The target was a GCN5-related N-acetyltransferase from Klebsiella.

Target sequence: MRIRPGRASDYPRLRQLFLDARLASWTWLNGDQWRLEDFDAVVQDEQLWVAECGDVLAGFASVWVIDNFLHNLFVDPQWQGKGVGSLLLEQVQRSFKRSGTLKCLSRNENALRFYQHHGWKLEAQGASPDGDYWLMRYTQP

Starting minibinder sequence: MSEEERERLEGYLQYIHKNISEVENDPSEEGRIIRRIYREVRRLERRGGLGEEELRELNRLAMDVANRLFDFMMEKVGMYQ

Predicted starting complex, target first:
Amino acid sequence: MRIRPGRASDYPRLRQLFLDARLASWTWLNGDQWRLEDFDAVVQDEQLWVAECGDVLAGFASVWVIDNFLHNLFVDPQWQGKGVGSLLLEQVQRSFKRSGTLKCLSRNENALRFYQHHGWKLEAQGASPDGDYWLMRYTQP
Amino acid sequence: MSEEERERLEGYLQYIHKNISEVENDPSEEGRIIRRIYREVRRLERRGGLGEEELRELNRLAMDVANRLFDFMMEKVGMYQ
């Protein structure tokens, strides 16, 4: 499993991955309006990292670099539980000069535990149309 | 202003200029707020020769517009995990 920057040739596979992963992970949300091209909007103006094993893309992360905001981290459902998320997250963490942030829905307890295990700390709470969230921060040692 | 702060300001301005058209015709209150603050950002940018306080003001306004614009554009695709 290799982490590398994403590129345009990855997009067909990543569009499907993003749709499938959201449907599998965000089960409390109504996904009827989600589209394949949502991925393109997500990565526009963001740093894209992909997890690659041979010809397979197992996951991706996207970062709004201006503020070191980890916008997305998704793993293909067929690759979950195999450490792909940790590899992607570690690459993102290495890319921060001092610190980075993310927003995680409070309902997403598995994701909250995952980030806390990797050294992210709860910083503040907020509300959104999709539910309450935690602002979390990672700071370099 | 530090080098890091100046680089972030430049990043905000580039992001705003690339994406501000997405709210030009948006009738919502948020769209109107973004356009109003953007006008102040443009006024300071075009004037040039800014003193230290004016640069700090430009940075605050640019950050505000950039973050609001990011949230506006990402609403339909999800901003949260």

Nothing here was measured; all structures and outcomes are computed predictions.

The first mutant changed binder asparagine 67 to arginine, in helix 3, where the asparagine had rested against target Trp64. Predicted affinity increased greatly, and this became the current lead. Arg67 formed a salt bridge with target Asp67, while binder Ala66 took up contact with Trp64. The binder probably benefited from gaining a charge pair while keeping the tryptophan covered.

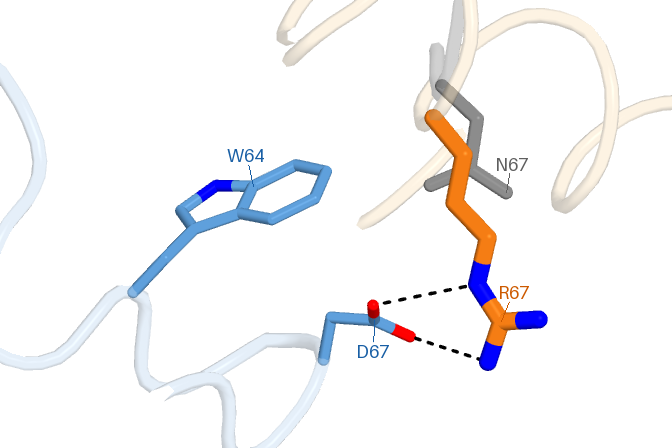
Binder asparagine 67 (gray) to arginine (orange), with target Trp64 and Asp67 in blue. Only one of the repeated predictions is pictured each time, with dashes for its possible hydrogen bonds; the text follows the consensus of the predictions, so the two can differ.

Also in helix 3, mutating phenylalanine 70 to threonine replaced a ring that lay against target Trp64, Phe69 and His71. This was predicted to impair binding severely. No reliable bound arrangement emerged, but threonine was plausibly too short to fill this aromatic patch.

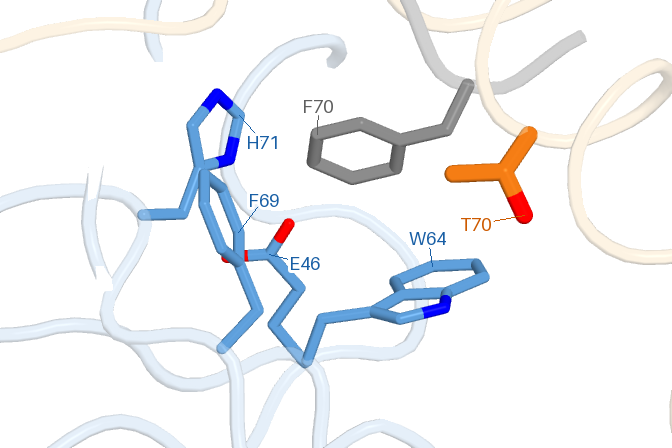
Binder phenylalanine 70 to threonine, with target Glu46, Trp64, Phe69 and His71.

Changing binder arginine 67 to glutamate reversed the charge paired with target Asp67. Predicted affinity decreased. The glutamate touched target Trp64 and Asp67, but now two negative charges sat close together, likely turning attraction into repulsion.

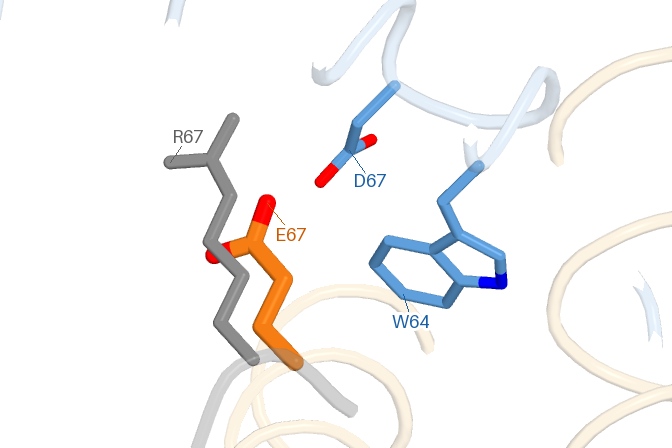
Binder arginine 67 to glutamate, beside target Trp64 and Asp67.

The binder's terminal loop received two mutations, tyrosine 80 to leucine and glutamine 81 to valine. The tyrosine had contacted target Lys103, Leu105, Ser128 and Tyr133; the glutamine had hydrogen-bonded to target Tyr115 and the backbone of Leu70, His71, Lys103 and Leu105. Predicted affinity was lower. Leu80 lay against target Asp130 instead, and Val81 made only glancing contacts. Losing either the ring's packing or the hydrogen bonds could explain the decline.

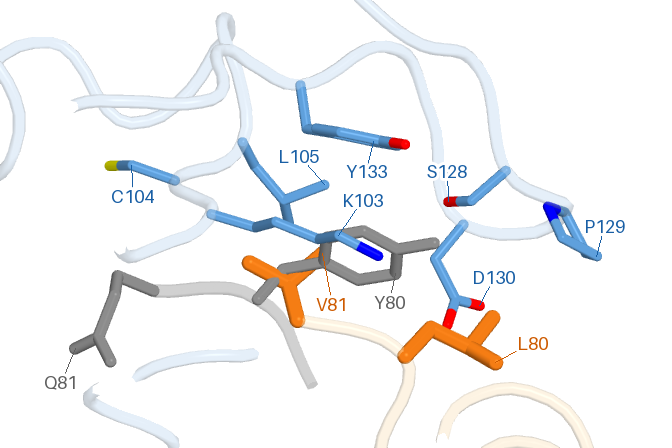
Tyrosine 80 to leucine and glutamine 81 to valine, with the old binder overlaid on the new pose, near target Lys103, Leu105, Asp130 and Tyr133.

In helix 1, arginine 8 to tryptophan replaced another salt-bridge partner of target Asp67. Predicted affinity decreased sharply. The tryptophan settled against target Ile66 and Asp67, while binder Lys18 and Ala66 lost packing contacts. Added bulk apparently made a poor substitute for positive charge.

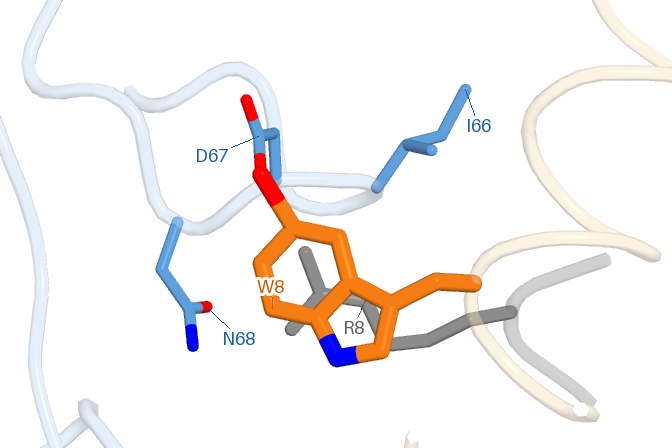
Binder arginine 8 to tryptophan, with target Ile66, Asp67 and Asn68.

The next mutant combined glycine 11 to leucine, in helix 1, with phenylalanine 70 to tyrosine. The glycine had only grazed target Ile66, and the phenylalanine had occupied the aromatic patch. Predicted affinity was essentially unchanged, so neither was kept. Leu11 met Ile66 and Tyr70 hydrogen-bonded to target Glu46 and His71, but binder Tyr12, Ala66 and Gln81 lost some packing, perhaps offsetting those gains.

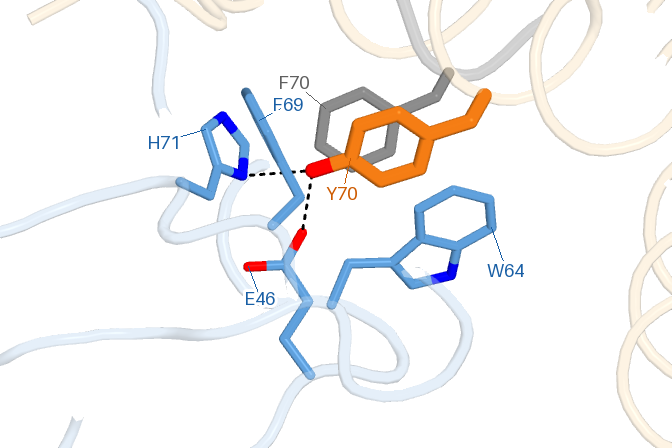
Binder phenylalanine 70 to tyrosine in the double mutant, with target Glu46, Trp64, Phe69 and His71.

Valine 65 to leucine, in helix 3, came together with methionine 79 to leucine, in the terminal loop. The valine had no consistent target contact, and the methionine had brushed target Phe69, His71 and Lys103. The pair was predicted to improve binding, and both entered the current lead. Leu79 nestled against Phe69, whereas Leu65 still made no lasting contact. Better hydrophobic packing at 79 is a plausible explanation, although neither mutation was tested alone.

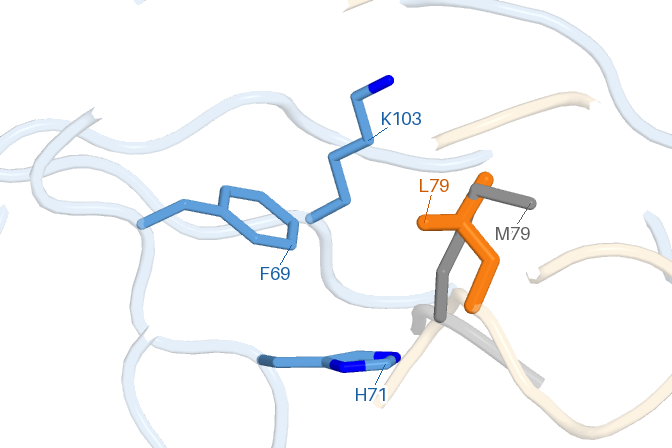
Binder methionine 79 to leucine, with target Phe69, His71 and Lys103.

Binder phenylalanine 70 to tyrosine was then tried by itself, at a ring now touching target Glu46, Trp64, Phe69 and His71. Predicted affinity hardly moved, and the phenylalanine stayed. Tyrosine preserved the aromatic contacts and again hydrogen-bonded to Glu46 and His71. Those bonds may only have repaid the cost of removing polar groups from water.

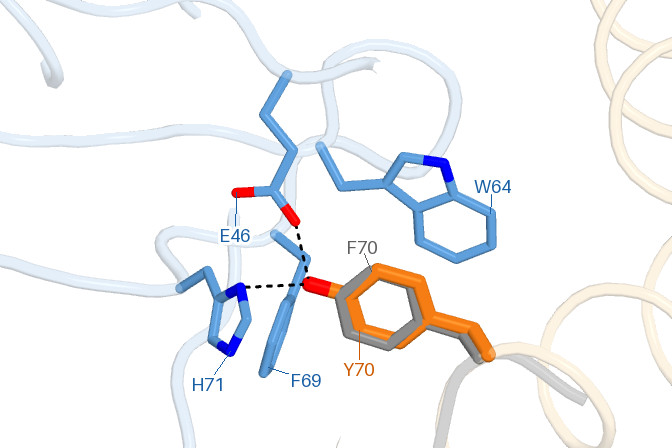
Binder phenylalanine 70 to tyrosine, among target Glu46, Trp64, Phe69 and His71.

Phenylalanine 70 to lysine exchanged the same ring for a flexible, charged chain. It was predicted to leave binding much as it was, and the current lead stood. Lysine formed a salt bridge with target Glu46 and still reached Trp64. Its long hydrocarbon stem and charge pair probably made up for the ring, as threonine could not.

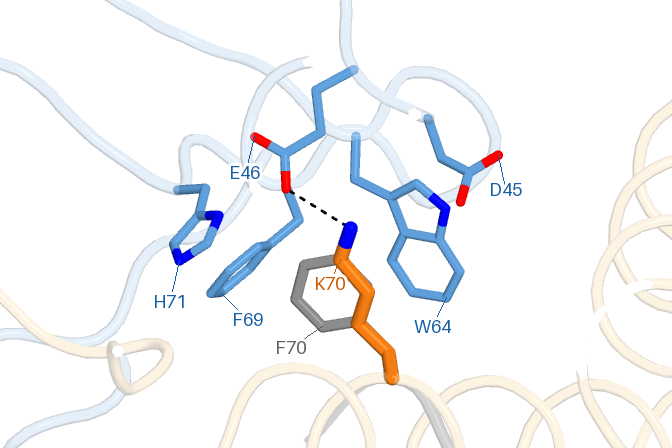
Binder phenylalanine 70 to lysine, with target Asp45, Glu46, Trp64, Phe69 and His71.

Back in helix 1, asparagine 19 to histidine altered a residue that had only skimmed target Gln44 and Asp45. Predicted affinity was higher, making this the current lead. His19 pressed against Asp45 and hydrogen-bonded to it, suggesting that the larger polar side chain spanned the gap better. Binder Lys18 also gained contact with target Gln44, and binder Lys76 a backbone hydrogen bond to target Trp34.

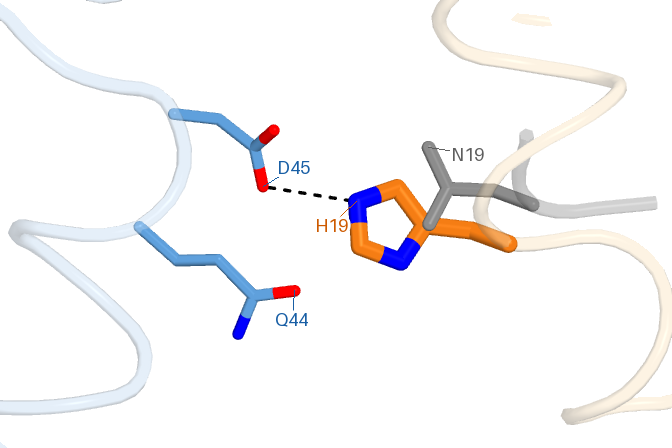
Binder asparagine 19 to histidine, beside target Gln44 and Asp45.

Mutating binder tyrosine 80 to phenylalanine removed the hydroxyl from the ring lying against target Lys103, Leu105, Ser128 and Tyr133. Predicted affinity stayed about level, and the tyrosine was retained. All those contacts survived, so the ring seemed to matter more than its hydroxyl.

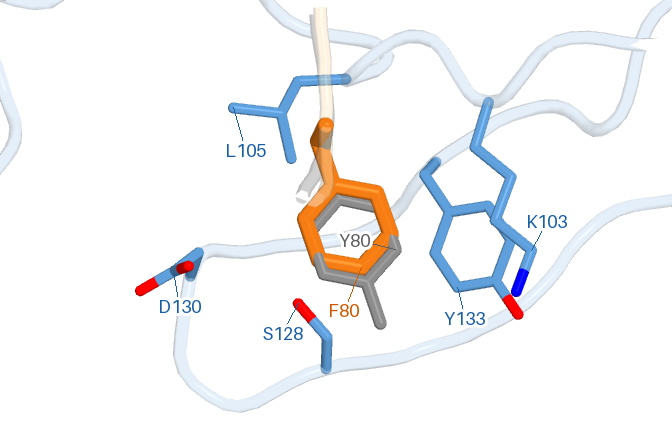
Binder tyrosine 80 to phenylalanine, with target Lys103, Leu105, Ser128, Asp130 and Tyr133.

Tyrosine 15 to phenylalanine modified a helix 1 residue that touched target Asp45 and Trp64. With little change in predicted affinity, it was not carried forward. Phenylalanine kept both contacts, implying that this hydroxyl was also dispensable.

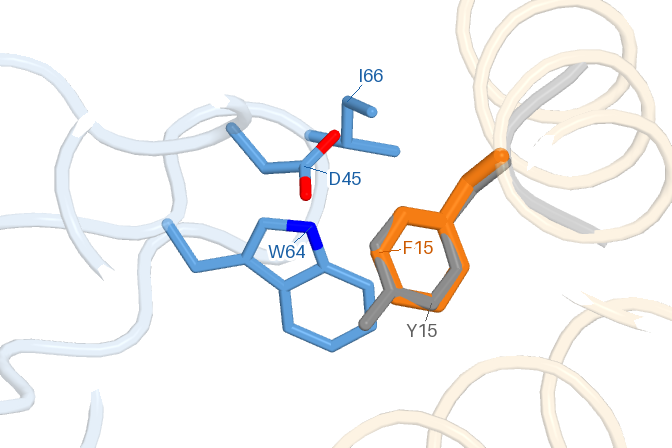
Binder tyrosine 15 to phenylalanine, with target Asp45, Trp64 and Ile66.

Another mutant paired binder phenylalanine 70 to lysine with leucine 79 to phenylalanine. Both old residues had contacted target Phe69 in the aromatic patch. Predicted affinity was much lower. Lys70 again engaged target Glu46 and Trp64, but Phe79 only grazed target His71, and neither held Phe69. Lysine had been tolerated alone in an earlier lead, perhaps because Leu79 still covered that ring, though Phe79 might simply have fitted poorly.

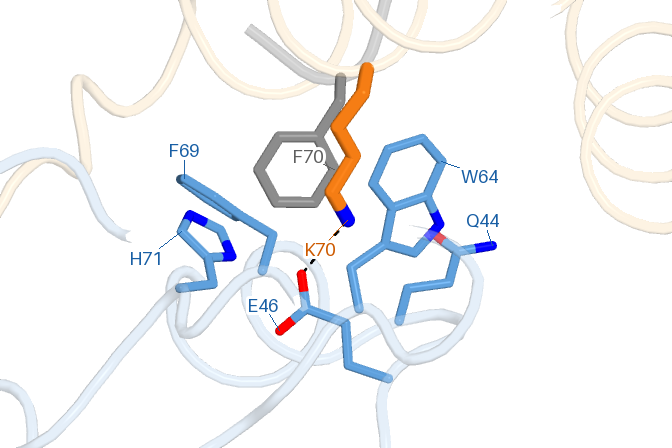
Binder phenylalanine 70 to lysine in the double mutant, with target Gln44, Glu46, Trp64, Phe69 and His71.

Binder arginine 67 to aspartate put a short acid where the salt bridge to target Asp67 had been. Predicted affinity decreased steeply. The two aspartates lay close together and presumably repelled each other. Unlike glutamate earlier, aspartate offered no packing against target Trp64, which may explain the larger penalty.

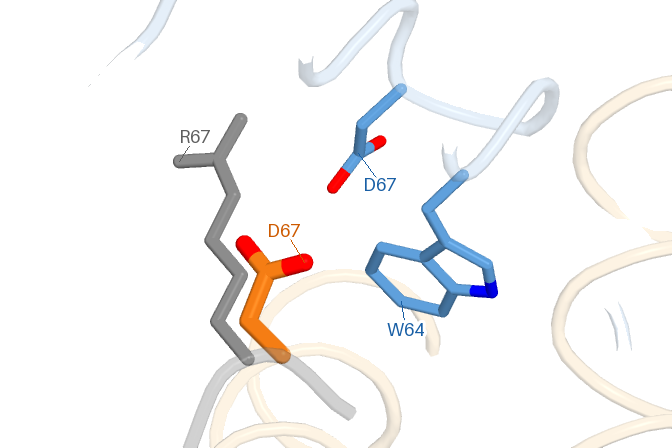
Binder arginine 67 to aspartate, with target Trp64 and Asp67.

In helix 3, alanine 66 to phenylalanine accompanied phenylalanine 70 to threonine. Both original residues had touched target Trp64. Together, the mutations were predicted to impair binding greatly. The binder adopted a different pose, with Phe66 against target Trp64, Asp67 and Phe69, and Thr70 touching Phe69 and hydrogen-bonding to target Lys103. A ring placed one helical turn away apparently could not replace the one at 70.

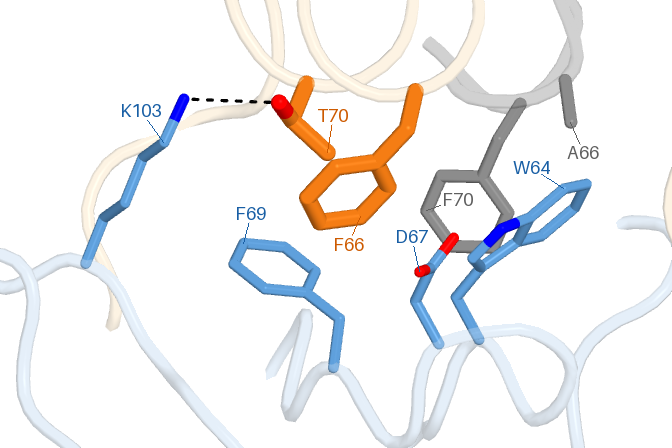
Alanine 66 to phenylalanine and phenylalanine 70 to threonine, with the old binder overlaid on the new pose, near target Trp64, Asp67, Phe69 and Lys103.

Arginine 67 to glutamine and aspartate 71 to serine neutralized two helix 3 residues that had formed salt bridges with target Asp67 and Lys103, respectively. Predicted affinity was lower. Gln67 hydrogen-bonded to Asp67, while Ser71 found no regular partner. The lost charge pairs were the likely cause, though their shares could not be separated.

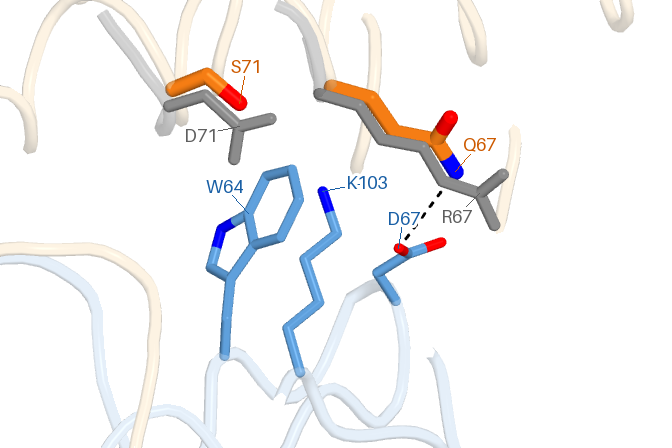
Binder arginine 67 to glutamine and aspartate 71 to serine, with target Trp64, Asp67 and Lys103.

The best design carried asparagine 19 to histidine, valine 65 to leucine, asparagine 67 to arginine and methionine 79 to leucine. Its interface was modelled with confidence, and its predicted affinity was far higher than the starting binder's.

Final sequence: MSEEERERLEGYLQYIHKHISEVENDPSEEGRIIRRIYREVRRLERRGGLGEEELRELNRLAMDLARRLFDFMMEKVGLYQ

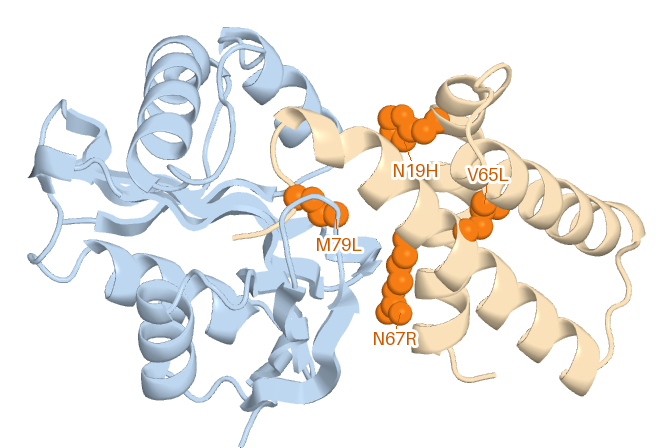
The final complex, with the target pale blue, the binder pale orange and the mutated side chains as orange spheres.

Overall, the predictions favored a binder that complemented the target's acidic residues and covered its aromatic patch. In helix 3, that meant arginine at 67, facing target Asp67, and a side chain at 70 long enough to reach target Trp64: phenylalanine, tyrosine or, with Leu79 present, lysine. In helix 1, they favored histidine at 19 beside target Asp45, and accepted tyrosine or phenylalanine at 15. The terminal loop did best with leucine at 79 against target Phe69, either ring at 80 and a hydrogen-bonding glutamine at 81, although the evidence for 79 and 81, as for binder Asp71, came only from paired mutations. The predictions disfavored acids at binder position 67, threonine at 70, tryptophan in place of Arg8, and combinations that left target Phe69 uncovered or loosened the terminal loop's hold.